Designing an antibody Fv against a DUF2508 domain-containing protein

The target is a DUF2508 domain-containing protein, or one domain of it: MFFRKRGKLRKEESDRLLRSIESMKERLDNEKHYVSHSVDPSDDVLARMRATESAYTFLLREARTQKMRQNKLVR

Its site combines helical surface with a C-terminal loop, mixing hydrophobic patches with positive charges.

The starting binder is: VH: QVQLVQSGAEVKKPGSSVKVSCKASGGSLKYLVFSWVRQAPGQGLEYLGEVIPSFDYQNYNKKFKGRVTITADKSTSTAYMELSSLRSEDTAVYYCARDSFLKPLDDDDDDYWGQGTMVTVSS VL: DVVMTQSPLSLPVTLGQPASISCRSSQSLPERYGNIYLNWFQQRPGQSPRRLIYKLSNRDSGVPDRFSGSGSGTDFTLKISRVEAEDVGVYYCMQDQYELWTFGQGTKLEIK

Binder residues are marked VH or VL, unmarked residues belong to the target, and numbering is sequential along each chain. The parent is the best design so far. All structures and binding effects are predicted, not measured, and may be mistaken.

Trial 1. What happens to binding when the binder carries VH Val33Gln/Ser35Gln/Ser54Glu/Pro104Tyr? Result: Predicted binding deteriorates sharply, and the parent stays. In the parent, VH Val33 rests against Arg64 and VH Pro104 against Gln70, while the serines graze Arg64 and Lys25. The glutamines may crowd Arg64, but the variant cannot be placed reliably.

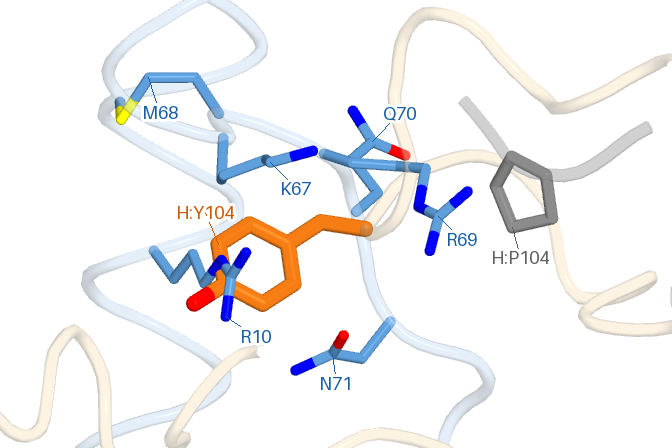
VH Pro104Tyr overlaid on the parent's pose near Arg69 and Gln70, with the old side chain gray, the new orange and target residues blue. In every panel, a dashed line is a polar contact in that particular model; a bond that most other predictions lack is treated as absent in the text.

Trial 2. Is binding worse or better with VH Tyr31Val/Glu50Gln and VL Asp96Leu? Result: Worse, by prediction, so the parent stays. VH Tyr31 only brushes the target, but VH Glu50 and VL Asp96 form salt bridges with Arg64 and Lys67, respectively. Removing those negative charges is a plausible cost, though the new pose is uncertain.

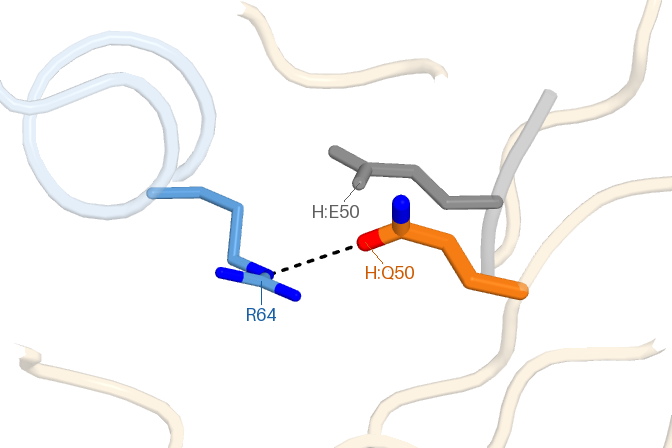
VH Glu50Gln beside Arg64.

Trial 3. With VH Phe55Tyr/Leu102Phe/Leu105Pro and VL Arg32Lys, does the binder become less sticky? Result: No, it is predicted to be stickier and becomes the parent. In CDR-H2, VH Tyr55 keeps its ring against Ile21 and Leu60 and adds a hydrogen bond to Glu22. In CDR-H3, VH Phe102 keeps Leu18, leaves Ser14 and Ile21, and lies along Met68 to Gln70. VH Pro105 bonds to Arg69 through the backbone, where leucine had no stable contact. VL Lys32 loses arginine's bond to Thr65. The pose also shifts, and no swap earns sole credit.

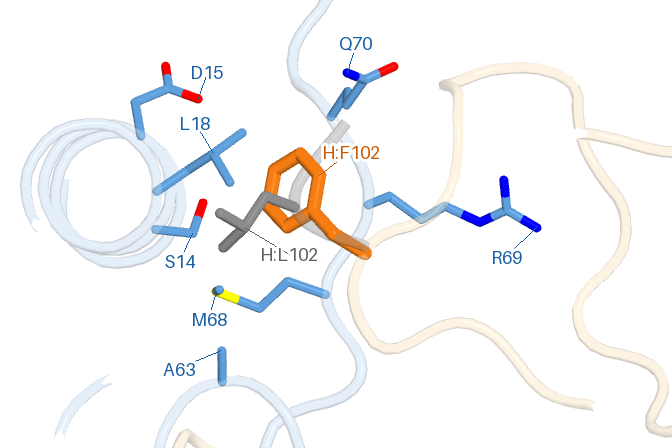
VH Leu102Phe among Leu18, Met68, Arg69 and Gln70.

Trial 4. Up, down or flat: how do VH Phe101Arg/Lys103Asp/Asp108Tyr and VL Tyr33Gln affect binding? Result: Far down in the prediction, and the parent stays. VH Phe101 nestles against Leu60, Ala63 and Arg64, where arginine could meet charge repulsion. VH Lys103's backbone bonds and VL Tyr33's bond to Glu62 are also at stake, but no dependable pose settles the cause.

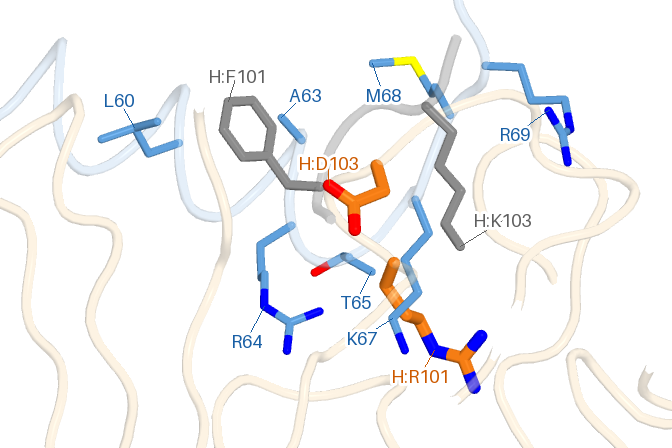
VH Phe101Arg/Lys103Asp overlaid on the parent's pose near Leu60, Arg64 and Met68.

Trial 5. If I introduce VH Glu50Asp/Tyr57Arg/Asn59Pro, does binding go down? Result: Yes, predicted binding drops steeply, and the parent stays. The variant's pose is unresolved. A shorter acid may miss Arg64, arginine replaces a ring covering Thr57 and Leu60, and proline could distort CDR-H2.

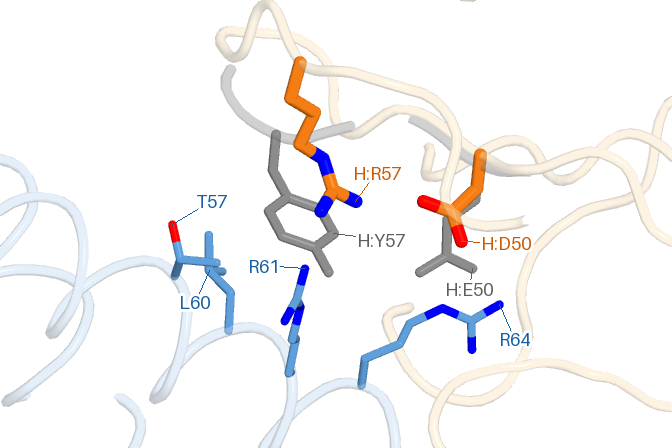
VH Glu50Asp/Tyr57Arg overlaid on the parent's pose near Leu60, Arg61 and Arg64.

Trial 6. What happens to binding with VH Tyr57Asp/Asp108Trp? Result: It is expected to deteriorate greatly, and the parent stays. VH Asp108 merely skims Arg69, so losing the VH Tyr57 ring over Leu60 seems the likelier cause, although no trustworthy pose confirms this.

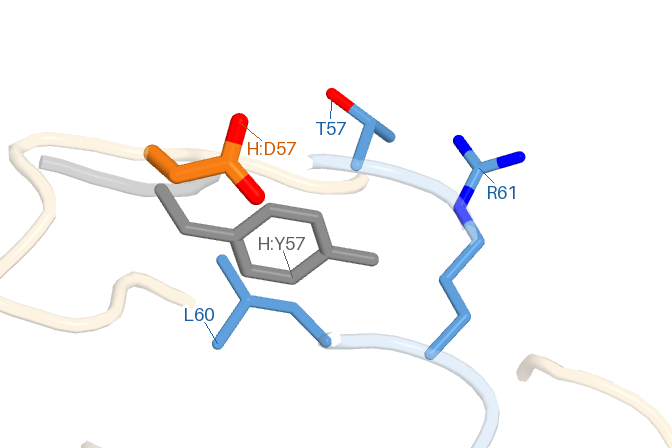
VH Tyr57Asp overlaid on the parent's pose near Thr57, Leu60 and Arg61.

Trial 7. Is binding worse or better with VH Tyr31Phe and VL Tyr33Trp? Result: Neither; predicted binding is about unchanged, and the parent stays. VH Phe31 still meets Leu18. VL Trp33 trades the Glu62 hydrogen bond for broader packing and a backbone bond with Arg10, apparently an even exchange.

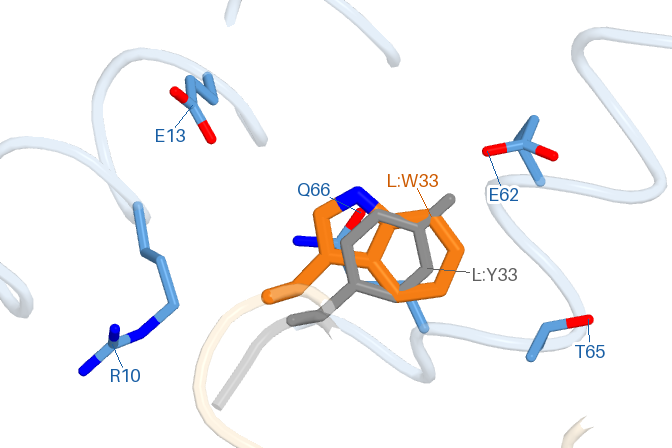
VL Tyr33Trp beside Arg10, Glu62, Thr65 and Gln66.

Trial 8. With VH Tyr57Met and VL Tyr33Ser, does the binder become less sticky? Result: Yes, much less as modelled, and the parent stays. The swaps remove rings lying against Leu60 and Gln66. Flexible methionine and small serine may be poor substitutes for flat aromatic surfaces, but their placement is uncertain.

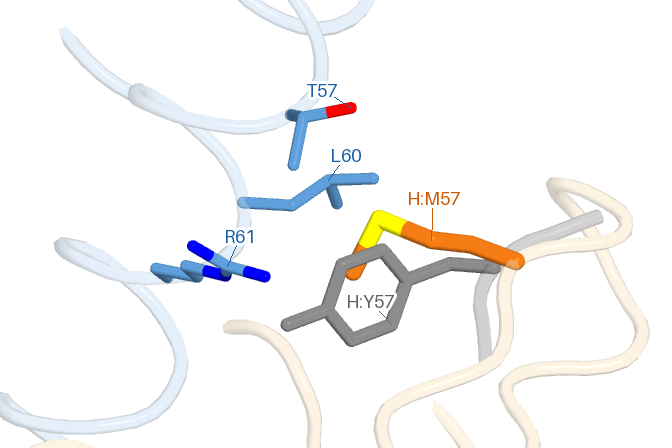
VH Tyr57Met overlaid on the parent's pose near Thr57 and Leu60.

Trial 9. Up, down or flat: how does VH Tyr57Phe/Phe101Tyr/Phe102Tyr affect binding? Result: Far down by computation, and the parent stays. VH Phe57 keeps its packing and adds Arg61. VH Tyr101 loses Leu60 and the Met68 backbone bond, VH Tyr102 loses Arg69, and the salt bridge from VH Lys30 to Glu22 disappears. Each swap only adds or removes a hydroxyl, suggesting little tolerance at one or more of these positions.

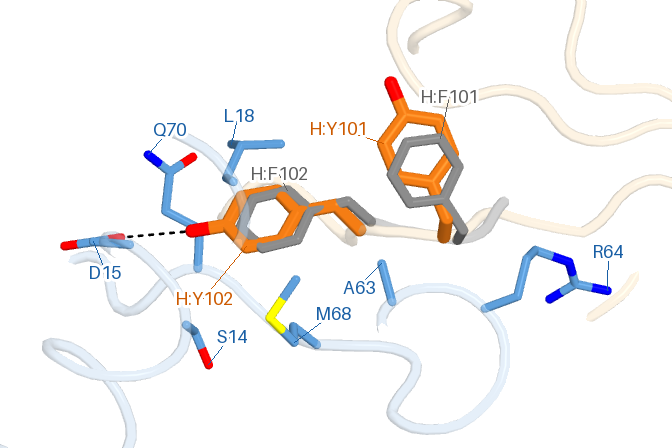
VH Phe101Tyr/Phe102Tyr among Leu18, Ala63, Arg64 and Met68.

Trial 10. If I introduce VH Phe102Tyr/Lys103Gln and VL Glu99Asp, does binding go down? Result: No, predicted binding holds roughly steady, and the parent stays. VH Tyr102 keeps phenylalanine's partners, and VL Asp99 still pairs with Arg61. VH Gln103 preserves the bonds to Met68 and Gln70, which use only backbone atoms.

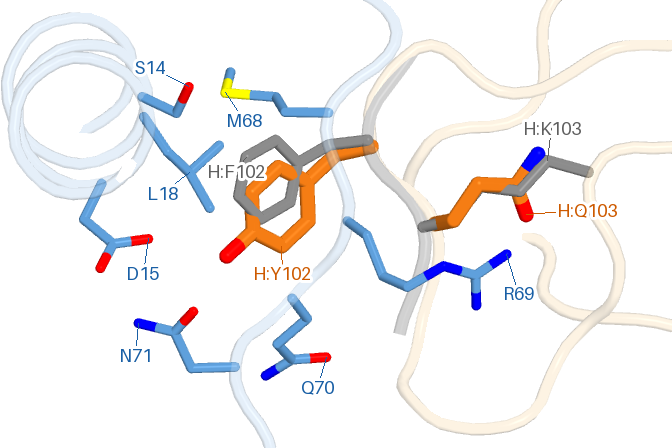
VH Phe102Tyr/Lys103Gln beside Leu18, Met68, Arg69 and Gln70.

Trial 11. What happens to binding with VH Tyr57Phe/Asp108Pro? Result: It is predicted to stay about level, and the parent stays. VH Phe57 still covers Thr57 and Leu60, and VH Pro108 remains peripheral, though VH Asp99 loses its Arg64 salt bridge. With VH Phe57 and VH Tyr102 each tolerated elsewhere, suspicion for trial 9 falls on VH Phe101Tyr or the combination.

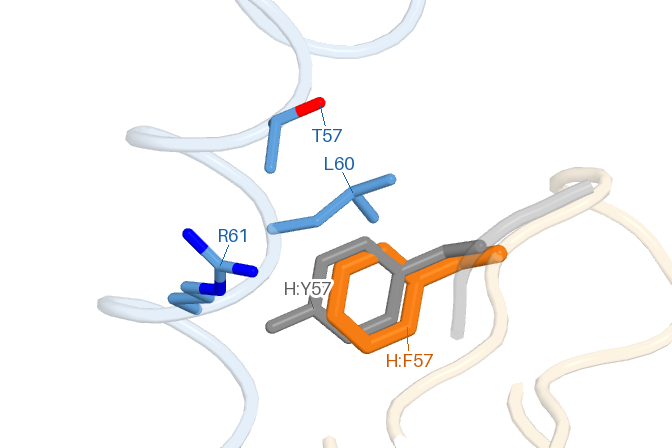
VH Tyr57Phe beside Thr57, Leu60 and Arg61.

Trial 12. Is binding worse or better with VH Ser54Pro/Pro105Gln/Asp108Glu? Result: Much worse in the prediction, and the parent stays. VH Gln105 keeps Lys72 but releases Arg69 and Gln70. The other swapped positions hardly reach the target, yet contacts elsewhere with Leu18, Glu22 and Arg64 vanish. Adding one rigid proline and removing another may reshape both loops.

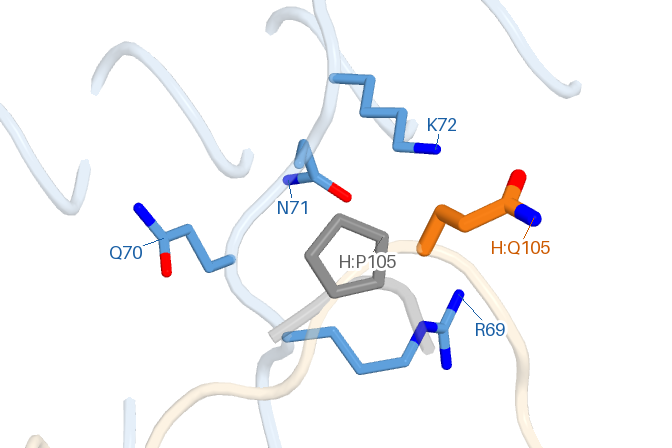
VH Pro105Gln beside Arg69, Gln70 and Lys72.

Trial 13. With VH Val33Leu/Ser54Tyr/Tyr55Arg/Lys103Arg, does the binder become less sticky? Result: Yes, as modelled, and the parent stays. VH Leu33 and VH Arg103 keep the old contacts, while VH Tyr54 finds no lasting partner. VH Arg55 pairs with Glu22 but gives up Ile21 and Lys25, and VH Lys30 and VH Asp99 lose their salt bridges. The new charge pair may not repay those losses.

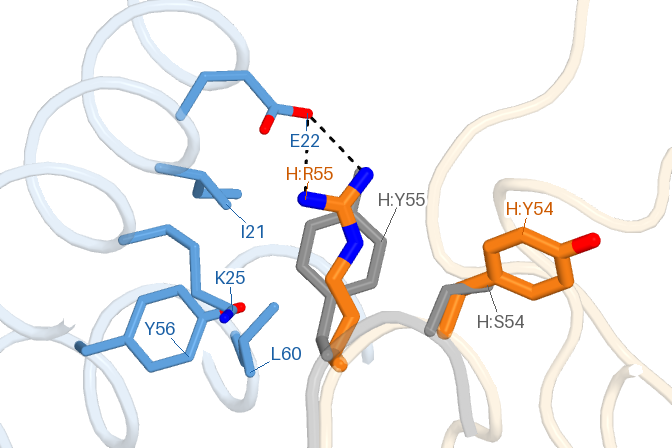
VH Ser54Tyr/Tyr55Arg near Ile21, Glu22 and Lys25.

Trial 14. Up, down or flat: how does VH Ser54Asn/Asp108Pro affect binding? Result: About flat by prediction, and the parent stays. Before and after, these positions only graze Lys25 and Arg69. VH Lys30 again loses Glu22, so that loss alone probably does not explain the earlier drops.

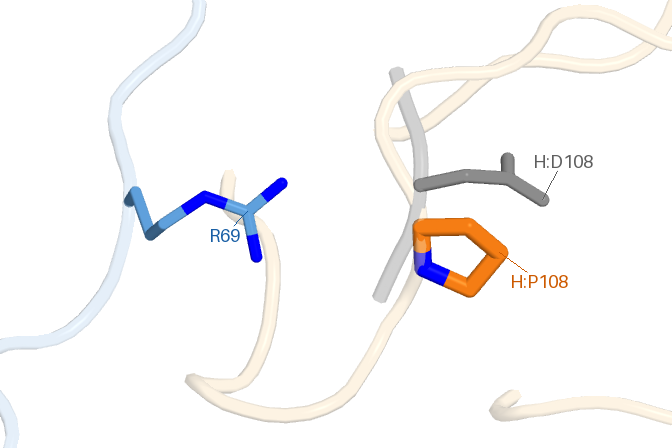
VH Asp108Pro near Arg69.

Trial 15. If I introduce VH Phe101Ile/Lys103Leu/Pro104Gly, does binding go down? Result: No, predicted binding goes up, and this becomes the parent. VH Leu103 and VH Gly104 retain their backbone bonds, and the leucine lies against Lys67 and Arg69, where lysine's charge may have been unwelcome. VH Phe102 leaves Arg69 and gains Leu17 and Ile21. VH Ile101 sheds the same contacts as tyrosine in trial 9, hinting that any problem with tyrosine lies in its bulk or polarity.

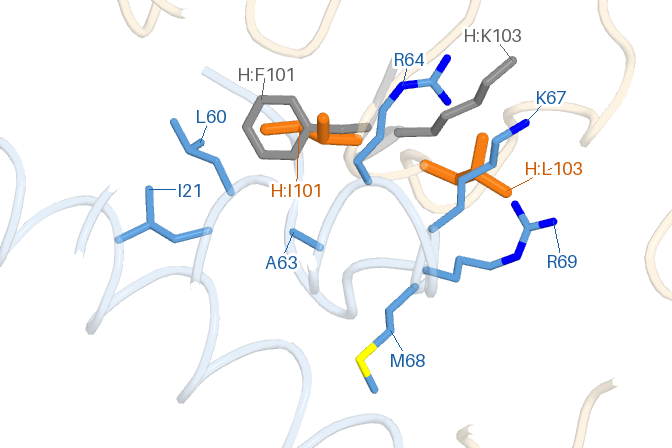
VH Phe101Ile/Lys103Leu among Ala63, Arg64, Lys67 and Arg69.

Trial 16. What happens to binding with VH Tyr31Phe and VL Trp101Tyr? Result: It is predicted to improve, and this becomes the parent. VH Phe31 adds Gln70 and Val74 to its Leu18 contact. In CDR-L3, VL Tyr101 hydrogen-bonds to Arg61, whereas tryptophan scarcely reached Arg64. Either swap could contribute, since the level outcome with VH Phe31 in trial 7 involved a different parent and partner swap.

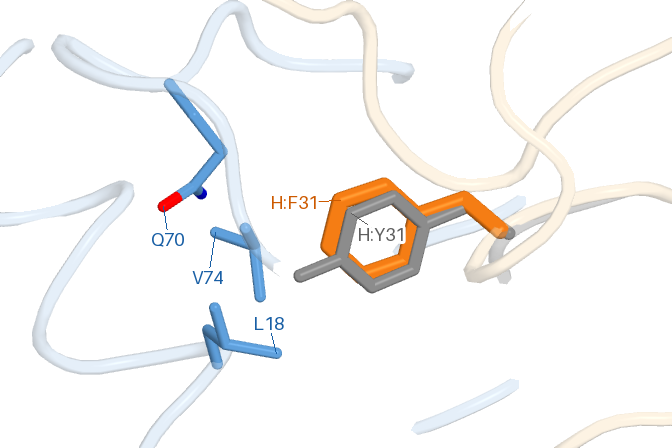
VH Tyr31Phe beside Leu18, Gln70 and Val74.

Trial 17. Is binding worse or better with VH Asp99Trp/Pro105Tyr and VL Tyr33Lys/Tyr101Asp? Result: Far worse as computed, and the parent stays. VH Trp99 forfeits salt bridges to Arg64 and Lys67, and VH Tyr105 leaves the target's loop for Asp15 and Leu18. VL Lys33 loses nearly all contact. VL Asp101 trades its Arg61 bond for an Arg64 salt bridge, apparently too little compensation.

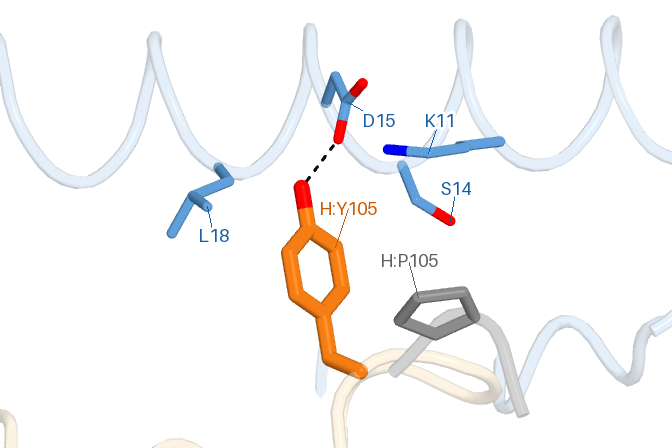
VH Pro105Tyr near Asp15 and Leu18, with the parent overlaid on the variant's pose.

The best design comes from trial 16 and also carries the swaps of trials 3 and 15. Its predicted binding is far better than the starting binder's, with a confidently modelled interface.

Its sequence is: VH: QVQLVQSGAEVKKPGSSVKVSCKASGGSLKFLVFSWVRQAPGQGLEYLGEVIPSYDYQNYNKKFKGRVTITADKSTSTAYMELSSLRSEDTAVYYCARDSIFLGPDDDDDDYWGQGTMVTVSS VL: DVVMTQSPLSLPVTLGQPASISCRSSQSLPEKYGNIYLNWFQQRPGQSPRRLIYKLSNRDSGVPDRFSGSGSGTDFTLKISRVEAEDVGVYYCMQDQYELYTFGQGTKLEIK

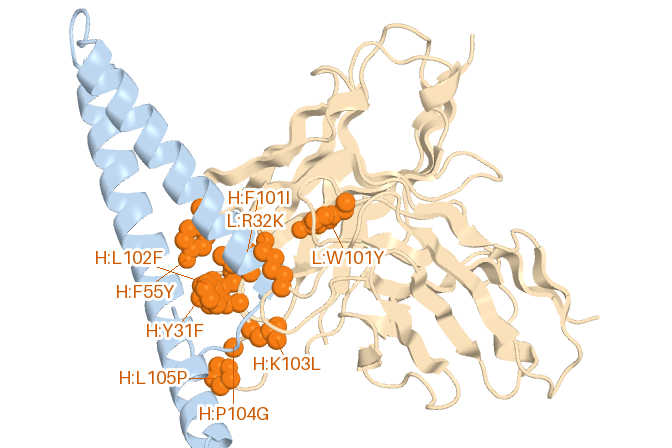
The final complex, with the target pale blue, the binder pale orange and side chains that differ from the start as orange spheres.

For this target, the predictions favor acids facing the basic patch: VH Glu50, VH Asp99 and VH Asp109 together engage Arg61, Arg64 and Lys67. They favor aromatic rings along the helices, with VH Phe31 on Leu18, VH Tyr55 across Ile21 and Glu22, tyrosine or phenylalanine at VH 57, tyrosine or tryptophan at VL 33, and VL Tyr101 bonding to Arg61. In CDR-H3, they favor hydrophobic VH Ile101, VH Phe102 and VH Leu103, with VH Gly104 and VH Pro105 continuing the backbone bonds along the target's loop.

VH 54 and VH 108 tolerate some change. Although the swaps were always tested in groups, the predictions argue against neutralizing the central acids, removing the rings at VH 55, VH 57 or VL 33, placing arginine or tyrosine at VH 101, and replacing VH Pro105.